Client: The target is a RidA family protein from Streptomycetaceae, possibly one domain of it, and the binder is a nanobody. These are the starting sequences.
Target: MTLDEDLTLIDRLRLREFPAVPGRSGMVESGPGYHIAGLRVSEEFWDADAAEVAEAEEEFTAELTALVQALSLRWGAPETVDLTAQLERSAQGLPVRPPLDTLCGYVPRMQGWRVQGRWIGVGVGQGARELPFQLVAAIGEEGV
Starting nanobody: EVQLVESGGGLVQAGGSLRLSCVASGITSRLPRMAWYRQPPGNERDWVATIMLFGTLYADSVKGRFTVSRDNAKNTLYLQMNSLEPEDTATYYCWDYIRDIWGQGTLVTVSS

Structure prediction before any mutation:
């Protein structure tokens, strides 16, 4: 998706009600208190060398930077959210608020805003060295 | 405590199909990444498939024959295995990337 398409999707999702039951439509998963959008997914890296992985990481990082800059023009400077604590809680089977309960599994850090009673976050994740990079946007309740 | 329990294994003739299930029990968290692995008799565990929030991946040896899916409302991961071959004989395990936990496995035997 292009930057403009990403911004349009994020605007629609942040205003959309959260469904009572988890569900998926295309590249969006939604449920109680969350929407999570997969904005872009890379290829996998089972046979890739370190240079190929680094190049893909740079590409996704640049796309995240552009998205953050565009959203910051609208909503101001983001807060950086380190998901280490949520990952530790999730690994112990303890509750973590959505969407962080999902995101902490593959996104180490997000840039977040609180806008009109909701939390909006964006980040790049990779679940393991061999797995694709994913550029994601997420919407949560304000207390996230 | 979170536990993973596989089921659905059994004896099937070559060319047949089976559907495996992996149920996560305990305090429920969404599981963004889960995988199927298999261990053939006398061999090491081999990766079979991974389901991510946005995407699925398959080992070359099973592409087109196996399909992974999940039901988030039930915290259940499925592996649909079609066109089974004797080389698919193995104990099949599901794995939770976040908690680094494995199920106890379910045996699939494919006879000629």
What does the binding site look like?

Consultant: It is a mixed surface. Helices supply Leu87 to Gln92 and Asp101 to Tyr106, strands supply a greasy patch around Val28 and Ile36 to Gly38, and loops add Trp46, Leu131 and Pro132. Charged residues, including Arg24, Glu29, Glu44 and Asp101, lie among them. In the starting pose, the binder's CDR1 faces Glu29, Tyr34 and Tyr106, CDR2 covers the greasy patch, and CDR3 meets Ser90 and Ala91. Binder residues are numbered sequentially along the chain, not by an antibody scheme. The structures and binding calls here are all computed; none is a laboratory measurement.

Client: The first round is Pro32Arg + Ile98Leu + Arg99Tyr, one mutation in CDR1 and two in CDR3. How does it fare?

Consultant: It ranks far lower than the starting design, which stays the reference. There, the binder's Pro32 rests against the target's Thr102 and Tyr106, Ile98 against Ser90, Ala91 and Gly105, while Arg99 packs on Ala91 and its side chain hydrogen-bonds to the backbone of Ser90. With the mutations, the model cannot settle on a placement, so no new contacts can be read. Losing Arg99's hydrogen bond may contribute, but the three changes cannot be separated.

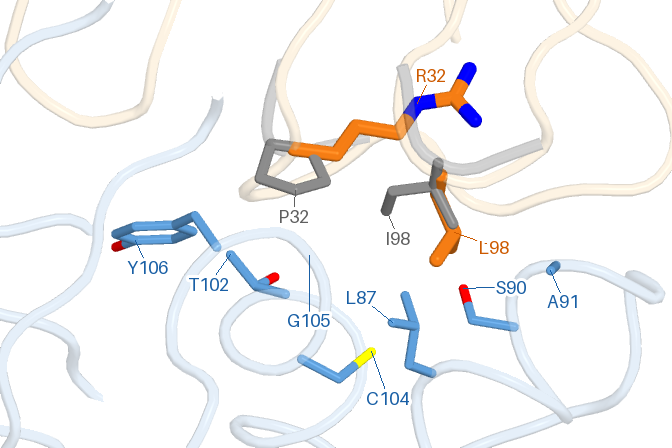
Ile98Leu and Pro32Arg laid onto the earlier design's pose, with old side chains gray, new ones orange, and the target's Ser90, Ala91, Gly105 and Tyr106 among the residues in blue. Each close-up shows one of several predicted models, with close polar atoms joined by dashes; the text counts only contacts that most of the models share.

Client: What about Ile27Lys + Arg30Glu, both in CDR1?

Consultant: The pair is predicted to impair binding severely, and the reference is unchanged. Ile27 has no steady contact with the target, but Arg30 forms a salt bridge with the target's Glu29 and also hydrogen-bonds to and packs on Tyr34. Again the modelled pose is unreliable. A likely problem is that Glu30 would put a negative charge near Glu29, where a positive one had been, though Ile27Lys may also play a part.

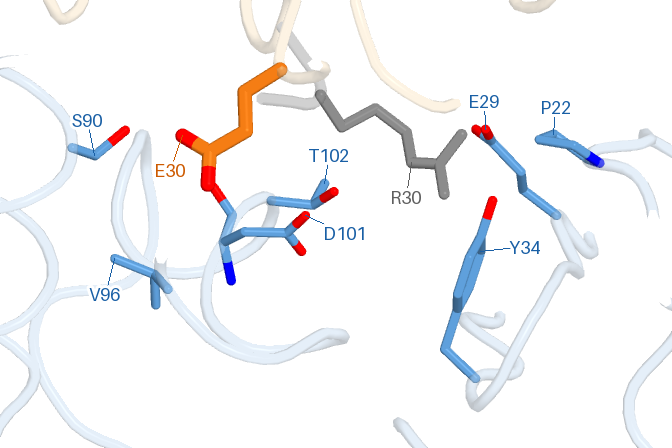
Arg30Glu laid onto the earlier design's pose, near the target's Glu29, Tyr34 and Asp101.

Client: Next is a single CDR1 mutation, Arg33Met. Does it help or hurt?

Consultant: It is predicted to improve binding, and it becomes the reference. Arg33 packs on the target's Tyr106 and Gly127, and its side chain hydrogen-bonds to the backbone of Gly105 and Gly127. Met33 gives up those hydrogen bonds, keeps the packing and adds Leu131. Nearby, the binder's Thr50 also reaches Leu131 and Tyr97 reaches Ala128, although Leu53 and Ile98 lose some contacts. An uncharged, greasy side chain probably suits the neighborhood of Leu131 better than a charged one.

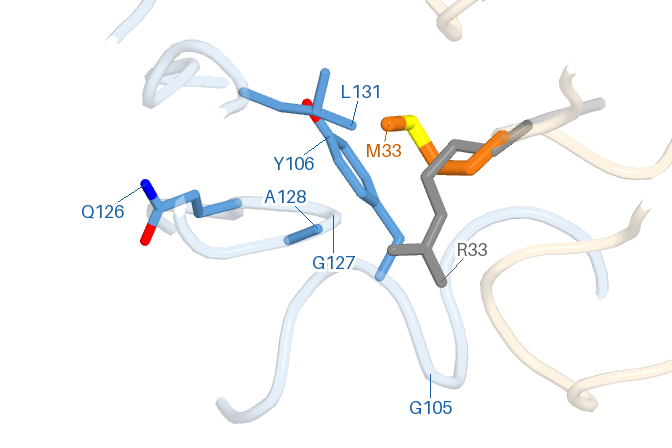
Arg33Met beside the target's Tyr106, Gly127 and Leu131.

Client: Now two CDR2 mutations together: Phe54Asp + Leu57Tyr.

Consultant: Predicted binding becomes much weaker, so the Met33 design remains the reference. In it, the binder's Phe54 packs across the target's Arg24, Met27, Val28, Ile36, Ala37 and Gly38, and its backbone hydrogen-bonds to Gln134. Leu57 packs on Glu44. The variant has no dependable pose. Placing a charged Asp against such a largely greasy patch is a plausible cause, but Leu57Tyr is not tested separately.

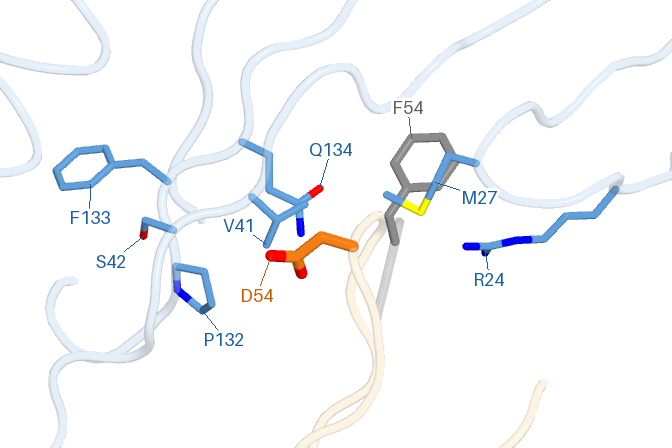
Phe54Asp laid onto the earlier design's pose, near the target's Arg24, Met27 and Gln134.

Client: And Thr50Leu + Tyr97Val + Ile98Asn, spanning CDR2 and CDR3?

Consultant: This combination ranks far lower, and nothing is carried forward. Leu50 still packs on the target's Leu131, as Thr50 does. Val97 loses Tyr97's contacts with Ala128 and Leu131, while Asn98 keeps Gly105 but loses Leu87. Polar Asn is probably a poorer neighbor for Leu87 than greasy Ile, yet the round cannot say which mutation does the damage.

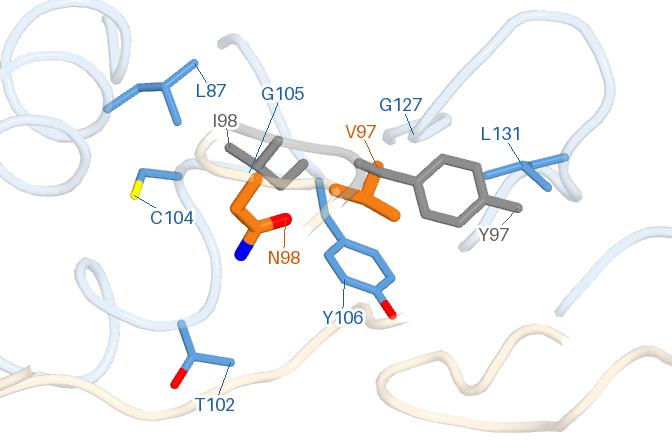
Ile98Asn and Tyr97Val near the target's Leu87, Gly105 and Leu131.

Client: How about Ser29Tyr in CDR1 + Leu57Ser in CDR2?

Consultant: The modelled interaction gets stronger, and both mutations join the reference. Ser29 touches the target's Asp101; the larger Tyr29 packs on Ser90 as well. At position 57, packing on Glu44 gives way to a hydrogen bond with it. The small polar Ser may suit that charged neighbor better than Leu. Thr50 loses its packing on Leu131, so the gain has a cost, and the two mutations' shares are unknown.

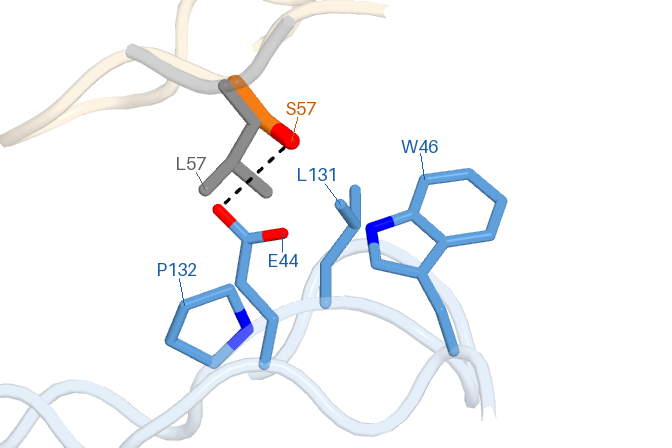
Leu57Ser near the target's Glu44 and Trp46.

Client: Then there is Thr28Ser in CDR1 + Ile98Val in CDR3, both modest trims.

Consultant: Together they are predicted to bind more weakly, and the reference holds. Thr28 packs on the target's Gly93, a contact Ser28 loses. Val98 keeps Gly105 but no longer reaches Leu87. The binder's Tyr29 also loses Asp101, and Arg30 loses its packing on Thr102. The shorter side chains may simply fill less of the surface, but the effects are not separated.

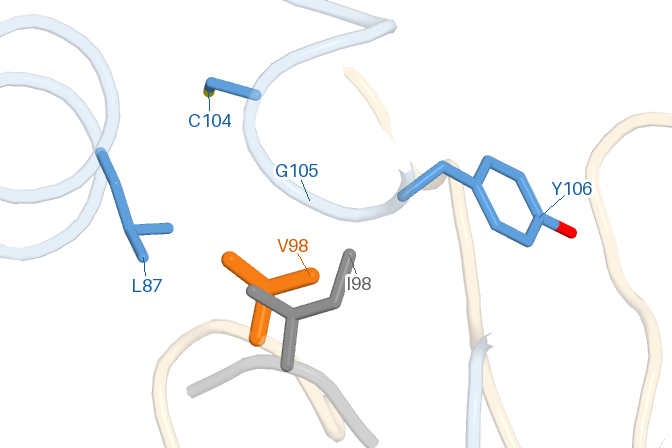
Ile98Val near the target's Leu87 and Gly105.

Client: What if Thr28Ser comes with two CDR2 mutations, Met52Glu + Ser57Leu?

Consultant: That ranks much lower, leaving the reference as it was. Ser28 only grazes the target's Pro95. Met52's packing on Leu131 and Pro132 is replaced by contact with Tyr106 and a hydrogen bond to Gln134. Leu57 packs on Glu44, Leu131 and Pro132 but loses Ser57's hydrogen bond to Glu44. Charged Glu52 is probably a poor substitute for Met beside Leu131 and Pro132, though all three mutations could matter.

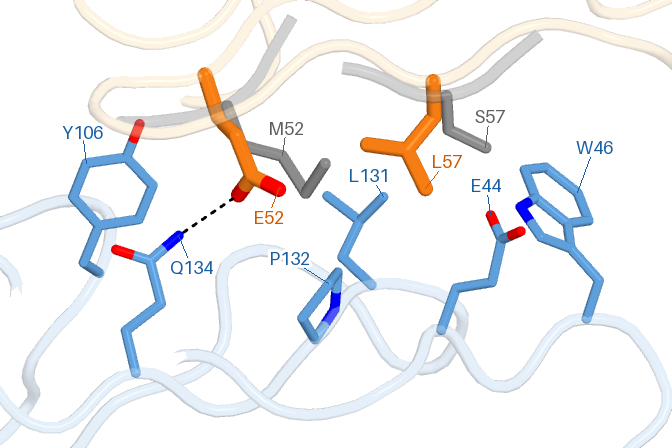
Met52Glu and Ser57Leu near the target's Glu44, Leu131, Pro132 and Gln134.

Client: Back to position 33, with Met33Asp alone.

Consultant: The predicted loss is large, so Met33 stays. Asp33 still packs on the target's Tyr106 and gains a hydrogen bond to it, but contact with Gly127 disappears. Elsewhere, the binder's Arg30 gains a salt bridge with Glu29, while Pro32 loses Thr102 and Phe54 loses its backbone hydrogen bond to Gln134. A short, charged side chain seems a poor replacement for Met here, despite the added polar contacts.

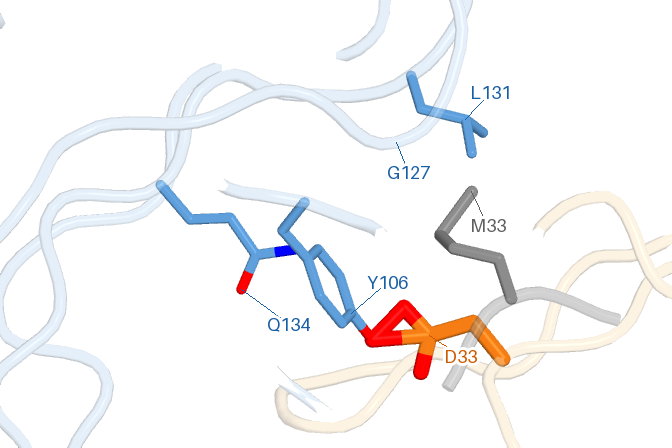
Met33Asp near the target's Tyr106 and Gly127.

Client: And Thr50Leu by itself, in CDR2?

Consultant: On its own it is predicted to impair binding badly, and Thr50 remains in the reference. Thr50 has only marginal contact with the target's Leu131, whereas Leu50 packs on it properly. That should look favorable for two greasy side chains, and no other contact change is seen. The contacts do not explain this result.

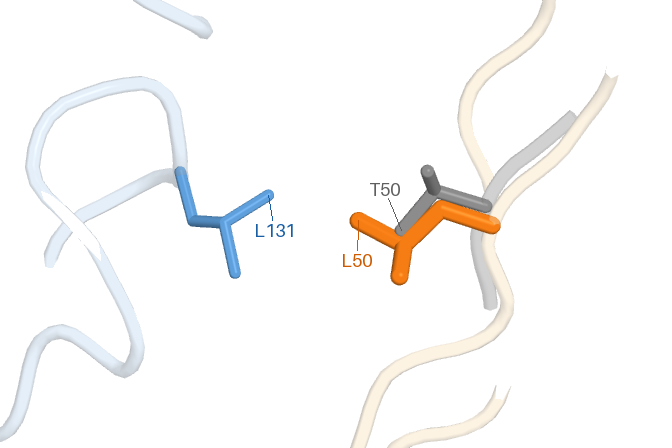
Thr50Leu beside the target's Leu131.

Client: Now Thr50Leu + Ser57Thr in CDR2, with Tyr97Ser in CDR3.

Consultant: This set ranks higher than the reference and replaces it. Leu50 again packs on the target's Leu131. Thr57 keeps the hydrogen bond to Glu44 and adds one to Trp46, while Ser97 drops Tyr97's contacts with Ala128 and Leu131. The binder's Arg30 now forms a salt bridge with Asp101, packs on Tyr34 and makes a backbone hydrogen bond to Thr102. Since Leu50 alone fares badly, its companions must matter; smaller Ser97 may leave it more room near Leu131, but that is not isolated.

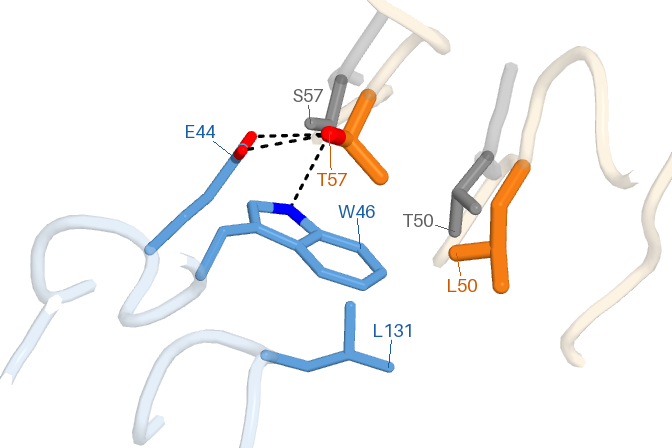
Ser57Thr and Thr50Leu near the target's Glu44, Trp46 and Leu131.

Client: In CDR3, what does Arg99Met do alone?

Consultant: It is predicted to weaken binding, so Arg99 is kept. Arg99 packs on the target's Ala91 and its side chain hydrogen-bonds to that residue's backbone. Met99 keeps only the packing, even as the binder's Ile98 gains contact with Leu87. The lost hydrogen bond is the likeliest reason.

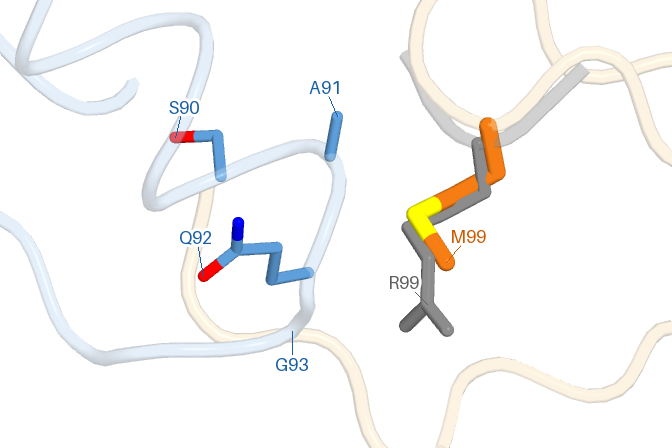
Arg99Met near the target's Ser90 and Ala91.

Client: Position 33 again: does Met33Arg work in this newer background?

Consultant: It ranks far lower, and Met33 stays in the reference. Arg33 keeps the packing on the target's Tyr106 and the backbone hydrogen bond to it, and its side chain adds one to the backbone of Gly127. Meanwhile, the binder's Thr28 loses Gly93, Tyr29 loses Ser90, and Arg30 loses its backbone hydrogen bond to Thr102. As before, a charged side chain appears less suited to this spot than Met, even when it gains a hydrogen bond.

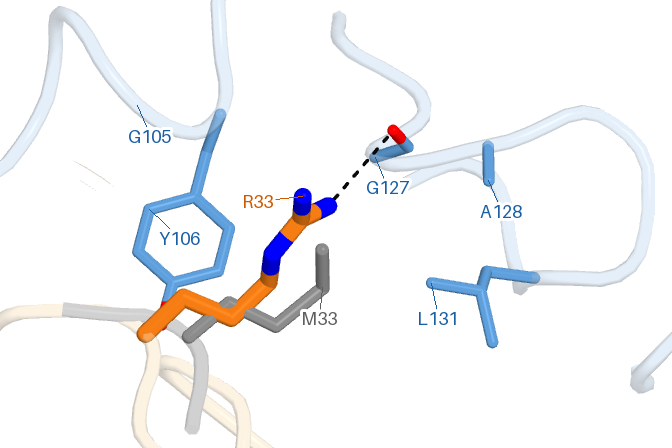
Met33Arg near the target's Tyr106, Gly127 and Leu131.

Client: Consider Tyr29Ser in CDR1 + Thr57Phe in CDR2.

Consultant: The pair is predicted to impair binding, and the reference is retained. Ser29 barely meets the target's Ser90 and Asp101, where Tyr29 packs on both. Phe57 packs on Glu44 and Pro132 but loses the hydrogen bonds to Glu44 and Trp46. The binder's Arg30 also switches its salt bridge from Asp101 to Glu29. Phe cannot replace Thr's hydroxyl, which may explain part of the loss; the smaller Ser29 may explain the rest.

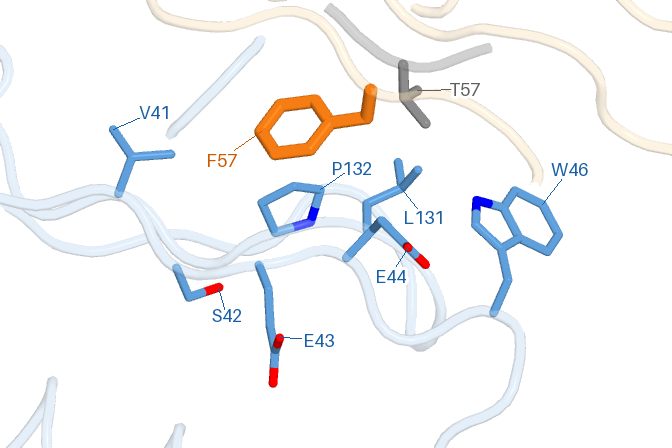
Thr57Phe near the target's Glu44, Trp46 and Pro132.

Client: And Tyr29Asn + Thr57Tyr + Arg99Met?

Consultant: This too ranks lower than the reference, which does not change. Asn29 makes only slight contact with the target's Asp101 and Thr102. Tyr57 packs on Glu44 and Pro132 without Thr57's hydrogen bonds. Met99 packs on Ala91 and Gly93 but loses the hydrogen bond to Ala91's backbone. That last loss matches the result for Arg99Met alone, so it probably contributes; the other two shares remain unknown.

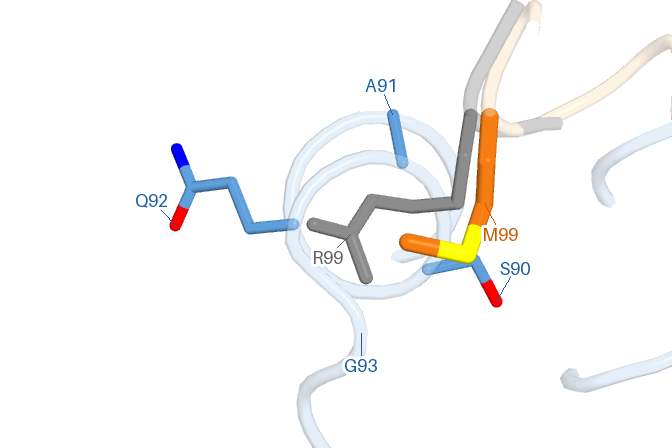
Arg99Met near the target's Ser90, Ala91 and Gly93.

Client: Which design comes out on top overall?

Consultant: The one carrying Ser29Tyr, Arg33Met, Thr50Leu, Leu57Thr and Tyr97Ser relative to the start. It ranks far higher than the starting design, with a confident modelled interface, though whether it really binds is unknown.
Final nanobody: EVQLVESGGGLVQAGGSLRLSCVASGITYRLPMMAWYRQPPGNERDWVALIMLFGTTYADSVKGRFTVSRDNAKNTLYLQMNSLEPEDTATYYCWDSIRDIWGQGTLVTVSS

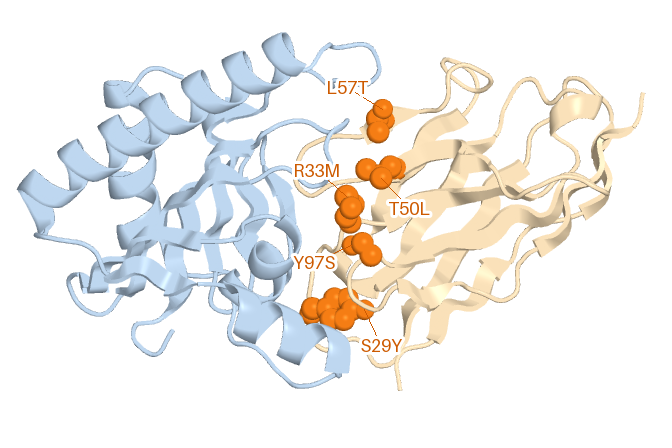
The whole final complex, with the target pale blue, the binder pale orange, and the side chains that differ from the start shown as orange spheres.

Client: So what does this target want from a binder?

Consultant: The clearest preference is at position 33: the predictions favor uncharged, greasy Met beside the target's Tyr106, and disfavor Arg and Asp. At 99 they favor Arg, whose side chain can hydrogen-bond to the helix backbone at Ala91; Met alone is worse.

Other lessons are less certain because mutations came together. Phe54 covers the greasy strand patch and Met52 packs on Leu131 and Pro132, so acidic replacements look risky at both. Arg30 suits the acidic Glu29 and Asp101, making a switch to Glu unpromising. At 57, Ser and Thr appear in the improved designs, hydrogen-bonding to Glu44, while larger Leu, Tyr and Phe appear in weaker ones. Tyr29 looks better than small Ser or Asn against Ser90 and Asp101, and Ile98 better than Val or Asn near the helices.

Position 50 needs particular care: Leu is predicted to fail alone but succeed alongside Thr57 and Ser97. The predictions therefore favor judging it with its neighbors, and they warn against counting an added contact as a gain in itself.